Designing a minibinder against a DUF4123 domain

The site on this DUF4123 domain-containing protein from Cystobacterineae poses a mixed chemical problem. Hydrophobic and aromatic side chains lie among several arginines, next to a strand with backbone groups available for hydrogen bonding. A binder has to cover the nonpolar surface while accommodating the charges around it.

Target sequence: MTPPSSAAPSVDRVMELLWRPPEPLEPPFEVYAVLDGARSPAVTRTLMSWTRGCVCLYEGAVPRELLAVAPYLVQLSRDADNTRELLERAWGQSWGIFAAASASLGELRRHFRKFLQVEDESGRRLYFRYYDPRVLRVYLPTCNLRELRTFFGPVSRFLAESPRGESLLEYALGPEGLEERGHGPGDSPRLASAEANR

Starting 82-residue binder: MLSEARFFALSKRIYVKHKDELYEIYLALAEISDNTLTAVVILENEKGKSISVHIEIEVDEDDSDDEIWEKIKEKVEEKLEQ

Computed backbone of the complex, before any changes:
Amino acid sequence: MTPPSSAAPSVDRVMELLWRPPEPLEPPFEVYAVLDGARSPAVTRTLMSWTRGCVCLYEGAVPRELLAVAPYLVQLSRDADNTRELLERAWGQSWGIFAAASASLGELRRHFRKFLQVEDESGRRLYFRYYDPRVLRVYLPTCNLRELRTFFGPVSRFLAESPRGESLLEYALGPEGLEERGHGPGDSPRLASAEANR
Amino acid sequence: MLSEARFFALSKRIYVKHKDELYEIYLALAEISDNTLTAVVILENEKGKSISVHIEIEVDEDDSDDEIWEKIKEKVEEKLEQ
Repeated sequence: MTPPSSAAPSVDRVMELLWRPPEPLEPPFEVYAVLDGARSPAVTRTLMSWTRGCVCLYEGAVPRELLAVAPYLVQLSRDADNTRELLERAWGQSWGIFAAASASLGELRRHFRKFLQVEDESGRRLYFRYYDPRVLRVYLPTCNLRELRTFFGPVSRFLAESPRGESLLEYALGPEGLEERGHGPGDSPRLASAEANR
Repeated sequence: MLSEARFFALSKRIYVKHKDELYEIYLALAEISDNTLTAVVILENEKGKSISVHIEIEVDEDDSDDEIWEKIKEKVEEKLEQ
């Protein structure tokens, strides 16, 4: 019997981390998700609550079959009921990744579309599933600084669940490369390991 | 282009066993050219340990999505035994 994942952060804790400003008086930023429609039919069903701020990342005329399994860029509003509902359904289920950015939905749409296909060492064009948190966790640590600058682009932070959703992983680009921090359910700073304050 | 995206449409979870642990498999990268699927497959167990394998399999025009995924699974299992 696998032990239950009782250490997972609450939705309130996840929301706190997603909207946490890096510095006091930081200019405003928006929180976005890139959600993998292929993960579950529940992804696109949940996204039916978005009348604005949800776009398919595939270009051109997309057949209906592919719309059901496409990656979607979604702008999240902290004060909206649909944001909480999304996080309650998604957390620990590998539905997608999150991005914090001052850039607009349109700017991020253009940015994220660039990475749907990448070239291998032989010049072949491959479809790349960076928006799957299980893929992102493996990919980002393999990047050199130039690749990181290109992938982050207008994004200040990427955020994703750890395996089984036991923590929130936060990725930022530092002067020497990728910086990664894990955030648990919000243990007391005086009594617990400082996972969130590395 | 979009035809390759259908292989990311997985209605069920696919698992392989390796060293007495169960890993769920995912495509990180994929391309089909000349009846060949080239892919990077990530395997992840419940503890968060991940393995990446590179595969290349032949796919037939008549293969269903389920048949292609079975070929993927078999090739991953072969790679893990090396």

Every structure and outcome here is computed, and no binding has been measured.

At the start, the binder's second strand pairs with the target backbone at Tyr127 and Arg129, and its first helix lies against target Tyr58, Leu66 and Tyr127. Each round mutates the best design so far, called the template, and is compared with it.

Round 1, Tyr26→Phe, is predicted to strengthen binding. On the binder's second strand, the tyrosine lies against target Arg134 and hydrogen bonds to it. Phenylalanine gives up that bond, keeps the packing and also reaches target Val135, while binder Ala5 gains contact with target Leu66. A fully nonpolar ring seems to suit this spot better than one bearing a hydroxyl. Phe26 enters the template.

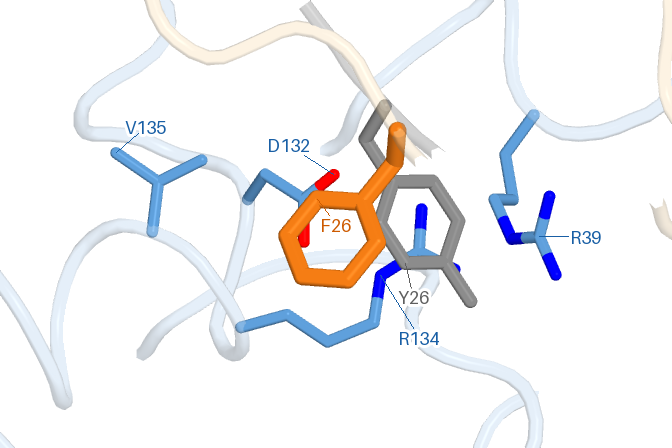
Tyr26→Phe near target Asp132, Arg134 and Val135, with the old side chain gray, the new one orange and target residues blue. The close-ups each come from a single predicted structure, whose polar contacts are dashed; the description keeps to bonds found in a majority of the models.

In round 2, Ser50→Glu makes predicted binding much weaker. The serine, on the fourth strand, only grazes target Val138, whereas the glutamate forms a salt bridge with target Arg137. That apparently favorable contact does not explain the loss, and Ser50 stays.

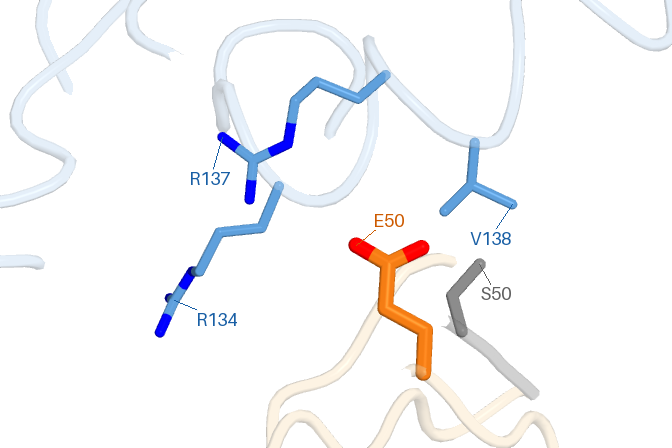
Ser50→Glu beside target Arg134, Arg137 and Val138.

Round 3, Phe26→Gln/Leu27→Trp, is predicted to destabilize the complex severely. The binder can no longer be placed reliably, so the new contacts are unknown. A polar amide replaces the ring that covers target Arg134 and Val135, and a bulky indole arrives where the binder backbone bonds to target Arg129. Either could be responsible, and both are dropped.

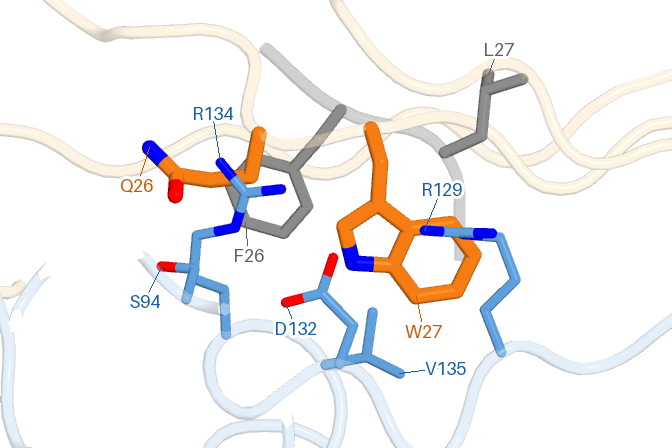
Phe26→Gln/Leu27→Trp laid onto the template's pose, near target Arg129, Arg134 and Val135.

Round 4, Glu4→Pro/Glu24→Pro, scores far below the template, again without a dependable binding geometry. In the template, Glu4 in the first helix touches target Tyr127, and Glu24 in the second strand forms a salt bridge with target Arg134. Proline removes these side chains and may distort both helix and strand, though the two effects cannot be separated. The glutamates remain.

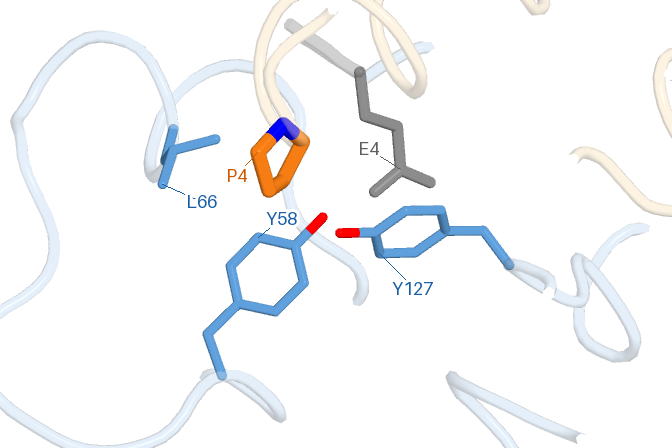
Glu4→Pro with target Tyr58, Leu66 and Tyr127.

With Glu4→Gln/Ala9→Phe in round 5, predicted binding is essentially unchanged. Gln4 loses the glutamate's contact with target Tyr127. In the loop after the helix, Phe9 rests against target Val69, where alanine only brushes Ala38 and Val69. The changes may offset each other or both matter little, and neither is kept.

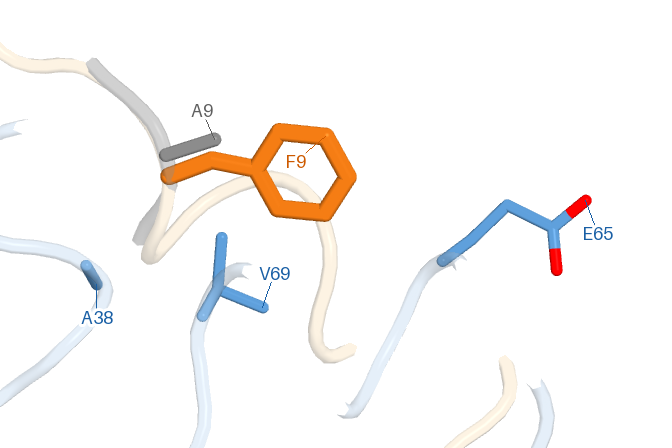
Ala9→Phe near target Ala38, Glu65 and Val69.

The round 6 variant, Arg13→His/Phe26→Trp, is predicted to bind far more weakly. Binder Arg13, in a loop, hydrogen bonds to target Thr2 but sits near the like charge of target Arg39; histidine makes only glancing contact with Arg39. Trp26 keeps target Arg134 but loses Val135, while binder Glu44 picks up target Pro163. The larger ring may fit poorly, although the histidine could share the blame. The pair is discarded.

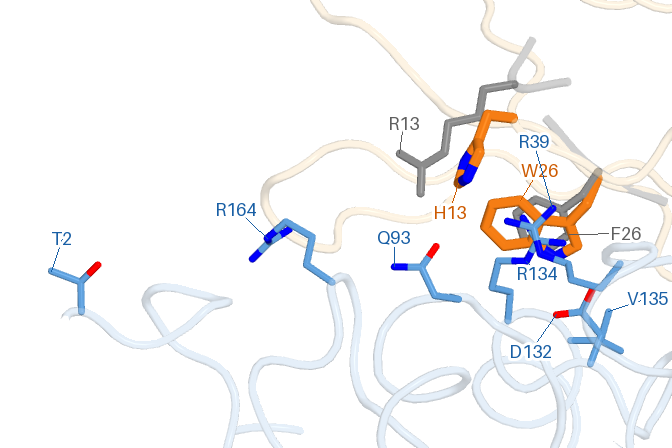
Arg13→His/Phe26→Trp among target Thr2, Arg39, Arg134 and Val135.

Round 7, Arg13→Pro, is predicted to stabilize the complex. Proline makes no lasting contact with the target, so both the bond to Thr2 and the close approach to Arg39 disappear. Binder Ala9 settles against target Ala38, and binder Glu4 leaves target Tyr127. Relief of charge repulsion or a stiffer loop could account for the gain. Histidine should also ease the repulsion, but Trp26 may have masked any benefit in round 6. Pro13 is carried forward.

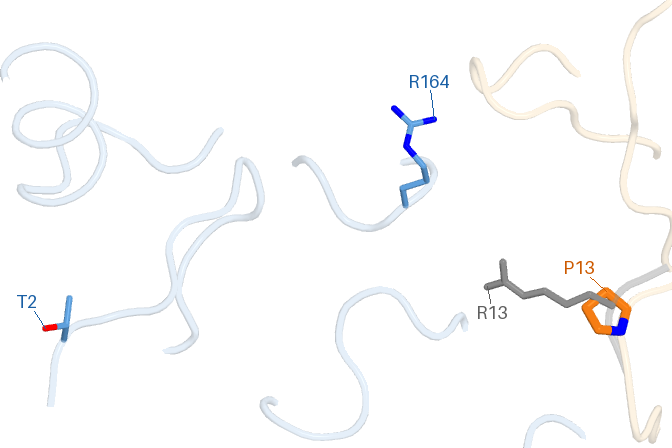
Arg13→Pro with target Thr2 and Arg164.

Round 8, Phe8→Leu, is predicted to weaken binding. From the first helix, the phenylalanine spans target Tyr127 and Arg129. Leucine reaches only Tyr127, and binder Met1 loses target Tyr58. A flat aromatic face probably covers the arginine better than a shorter, branched side chain does, so the template keeps Phe8.

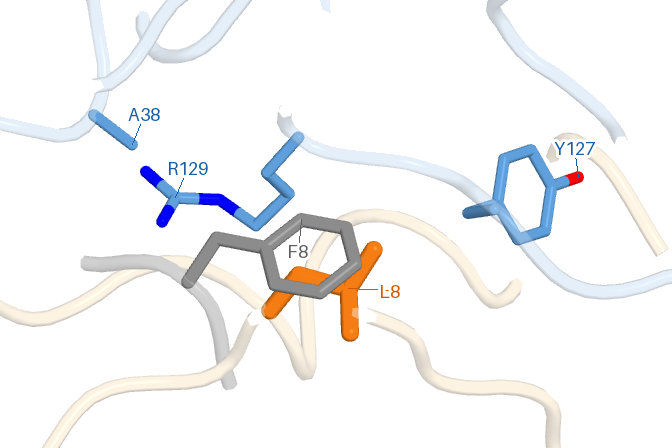
Phe8→Leu next to target Ala38, Tyr127 and Arg129.

In round 9, Ala28→Pro is predicted to destabilize the complex sharply, and no trustworthy pose emerges. Binder Ala28 pairs backbone to backbone with target Arg129 and touches Val135. Proline has no amide hydrogen and fits poorly within a strand, so it likely disrupts that pairing. Ala28 is retained.

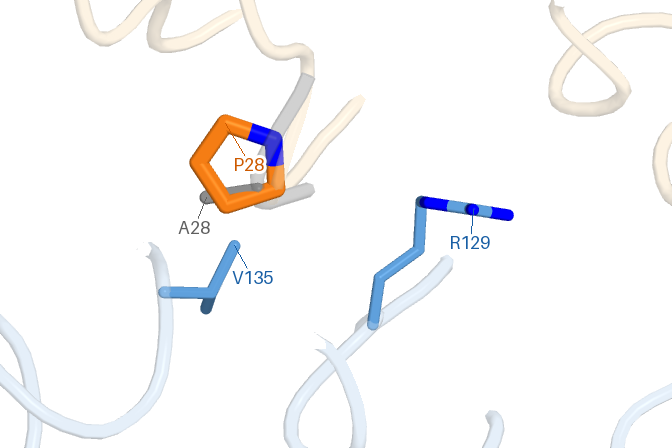
Ala28→Pro beside target Arg129 and Val135.

Predicted binding is much weaker for round 10, Phe26→Met/Ala30→Glu. Methionine contacts target Arg134 but misses Val135. Glu30 preserves the backbone bond to target Tyr127 and adds a salt bridge with target Arg129, yet binder Phe8 loses both of those residues and binder Met1 loses target Tyr58. The glutamate may displace the helix's aromatic ring, but its effect is not isolated from the methionine's. Neither is adopted.

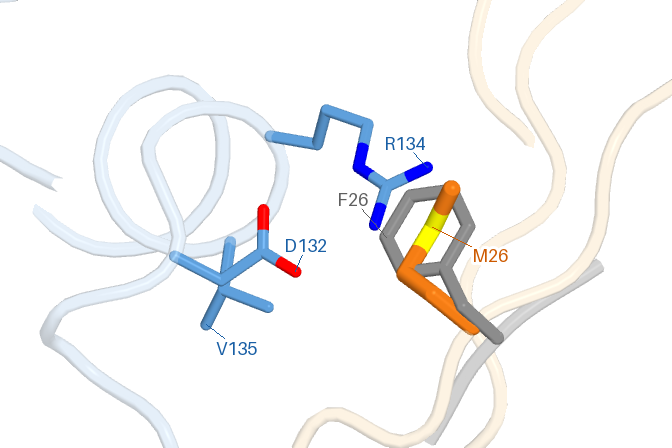
Phe26→Met near target Asp132, Arg134 and Val135.

Round 11, Phe26→Leu/Ser52→Ala, also scores far below the template. Leucine holds target Arg134 without Val135, and Ala52 on the fourth strand gives up the serine's faint contact with target Val138. Elsewhere, binder Ala5 gains target Tyr58, binder Glu44 gains target Arg134, and binder Ala9 loses target Ala38. The recurring loss of Val135 suggests that position 26 needs phenylalanine's shape as well as its hydrophobicity, though each replacement for it comes with a second mutation. The template is unchanged.

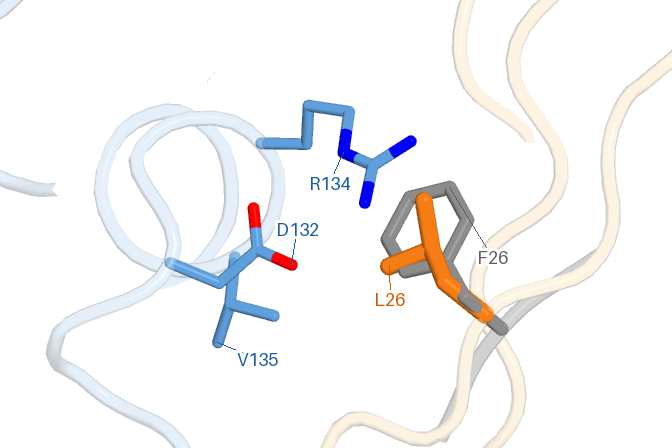
Phe26→Leu with target Asp132, Arg134 and Val135.

Leu2→Lys/Phe8→Tyr, in round 12, is predicted to bind more weakly. Lysine abandons the leucine's contact with target Leu66, while Tyr8 still spans target Tyr127 and Arg129. The lost hydrophobic contact is the more visible cause, but a cost from the added hydroxyl cannot be excluded. Both mutations are set aside.

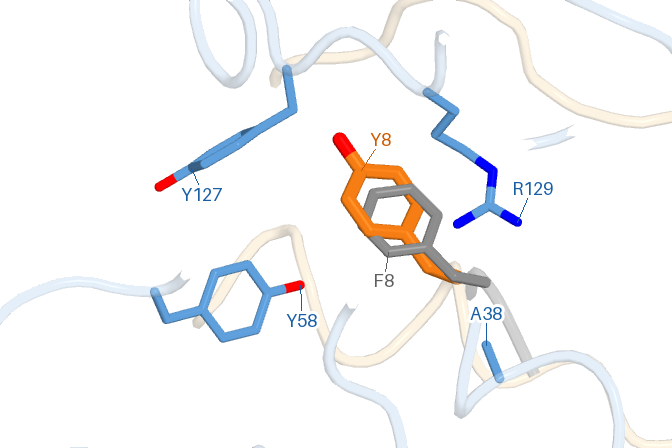
Phe8→Tyr among target Ala38, Tyr58, Tyr127 and Arg129.

The round 13 variant, Leu29→Arg/Ala30→Val, is predicted to bind more tightly. Both positions lie on the pairing strand, and their partners stay the same: Arg29 lies across target Leu126 and Phe128, and Val30 keeps the backbone bond to target Tyr127. Arginine's aliphatic stem can stand in for leucine, and valine favors strand geometry, but the contacts do not show which helps. Both join the template.

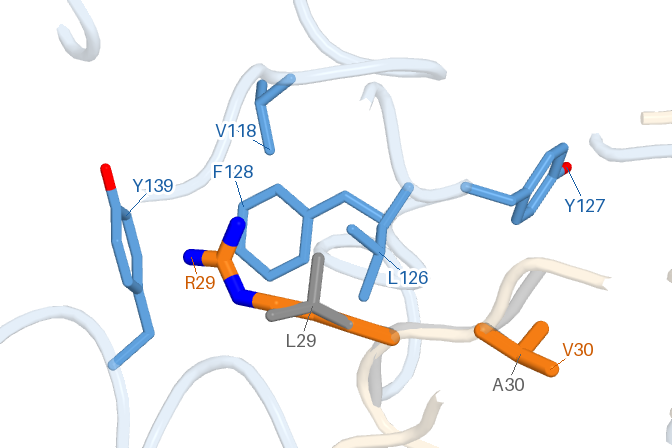
Leu29→Arg/Ala30→Val against target Leu126, Tyr127 and Phe128.

Round 14, Ser33→Glu, scores about level with the template. Neither side chain at this second-strand position engages the target consistently, so the added charge seems to find no partner. Ser33 stays.

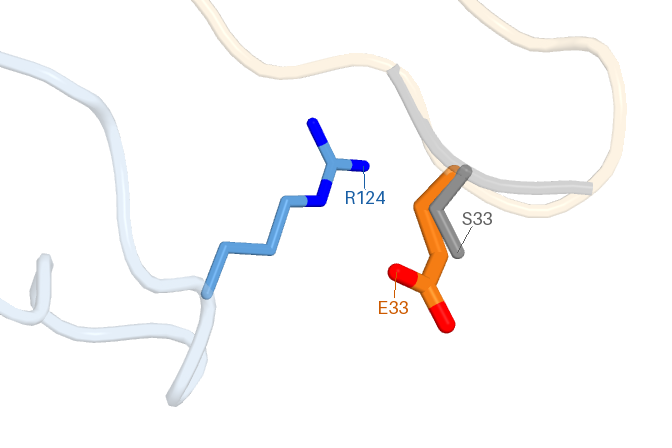
Ser33→Glu near target Arg124.

Round 15 tries Ala28→Pro on the updated template, and predicted binding is far weaker. Once more, a pose with a backbone bond to target Arg129 and contact with Val135 gives way to an uncertain one. The new neighbors on the strand do not appear to compensate, and the alanine is kept.

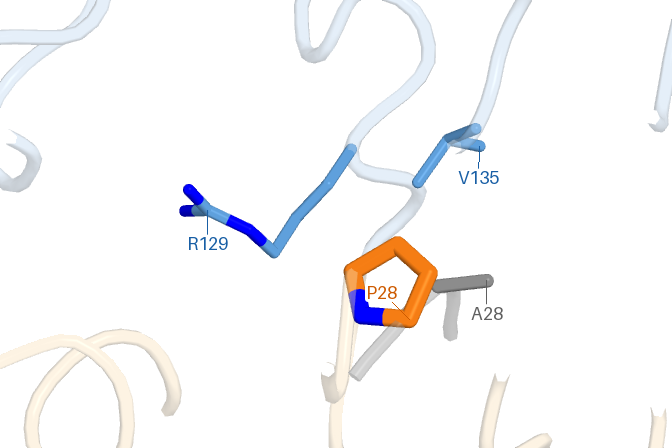
Ala28→Pro laid onto the template's pose, beside target Arg129 and Val135.

In round 16, Leu2→Ala is predicted to weaken binding greatly. Alanine does not reach target Leu66. Binder Met1 also loses target Gln117 and Tyr127, and binder Arg29 loses target Leu126. Target Arg125 gains a salt bridge from binder Glu4 and a backbone bond from binder Ile32, suggesting that the binder has shifted. Consistent with round 12, the leucine appears to anchor the helix, and it remains.

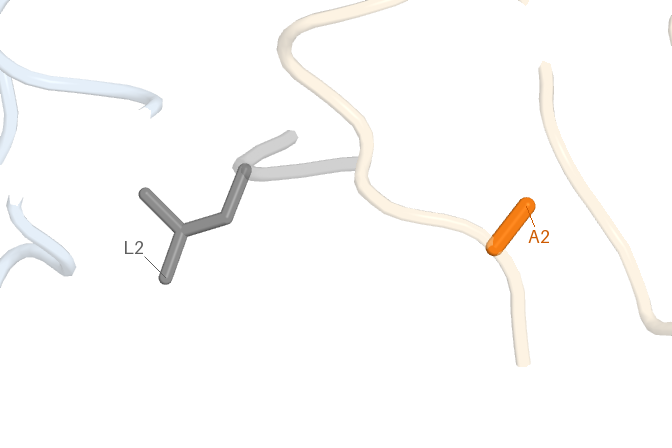
Leu2→Ala with the old binder laid onto the new pose and no target residue close enough to draw.

Predicted binding is stronger in round 17, with Phe7→Leu/Lys12→Gln. Neither position 7 in the helix nor position 12 in the following loop holds a contact with the target, before or after, so the contacts offer no explanation. An effect on the binder's own fold or net charge is possible. The two mutations are carried forward together.

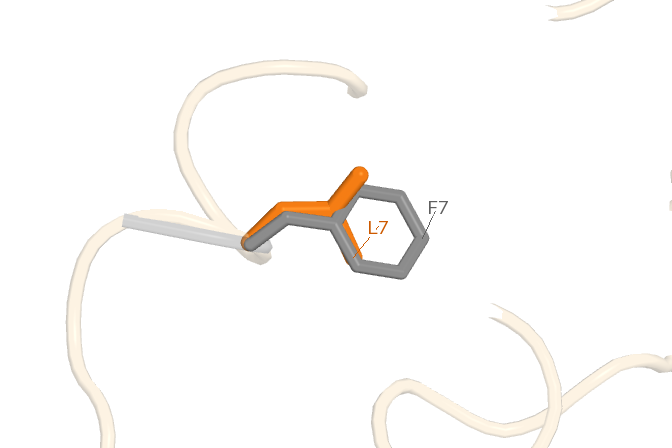
Phe7→Leu, with no target residue close enough to draw.

Round 18, Phe8→Tyr/Ser52→Glu, scores far below the template. Tyr8 keeps target Tyr127 and Arg129 and adds a hydrogen bond involving the backbone with target Arg39. Glu52 loses the serine's light touch on target Val138, and binder Arg29 gains target Val118. These contacts do not account for so large a drop, and neither mutation is taken up.

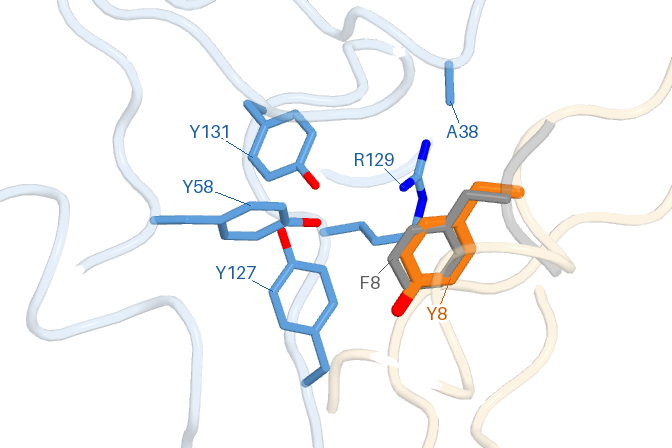
Phe8→Tyr near target Ala38, Tyr127, Arg129 and Tyr131.

The best design is the round 17 template, carrying Phe7→Leu/Lys12→Gln/Arg13→Pro/Tyr26→Phe/Leu29→Arg/Ala30→Val. It is predicted to bind far more tightly than the start, and its interface is modelled with confidence.

Final sequence: MLSEARLFALSQPIYVKHKDELYEIFLARVEISDNTLTAVVILENEKGKSISVHIEIEVDEDDSDDEIWEKIKEKVEEKLEQ

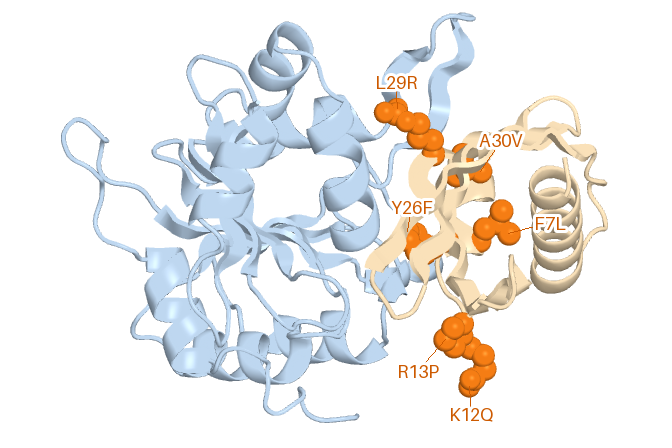
The final complex, with the target pale blue, the binder pale orange and side chains that differ from the start as orange spheres.

The predictions favor a binder that pairs its strand with target Tyr127 and Arg129 through positions 30 and 28, with alanine at 28 and the Arg29/Val30 combination. They favor phenylalanine at 26 over target Arg134 and Val135, phenylalanine at 8 over target Tyr127 and Arg129, and leucine at 2 against target Leu66. Binder Ile42 covers target Val135 and Val138, and binder Glu24, Glu44 and Glu56 pair with target Arg134, Arg137 and Arg124, respectively, although none of these is tested alone. At loop position 13, proline is preferred to an arginine facing target Arg39.

The predictions argue against proline in the pairing strand and against shrinking the hydrophobic anchors at 2 and 8. They also caution against adding glutamates simply because the target is rich in arginine: variants with new ones at 30, 50 or 52 score far lower even when a salt bridge forms, though only position 50 is tested by itself.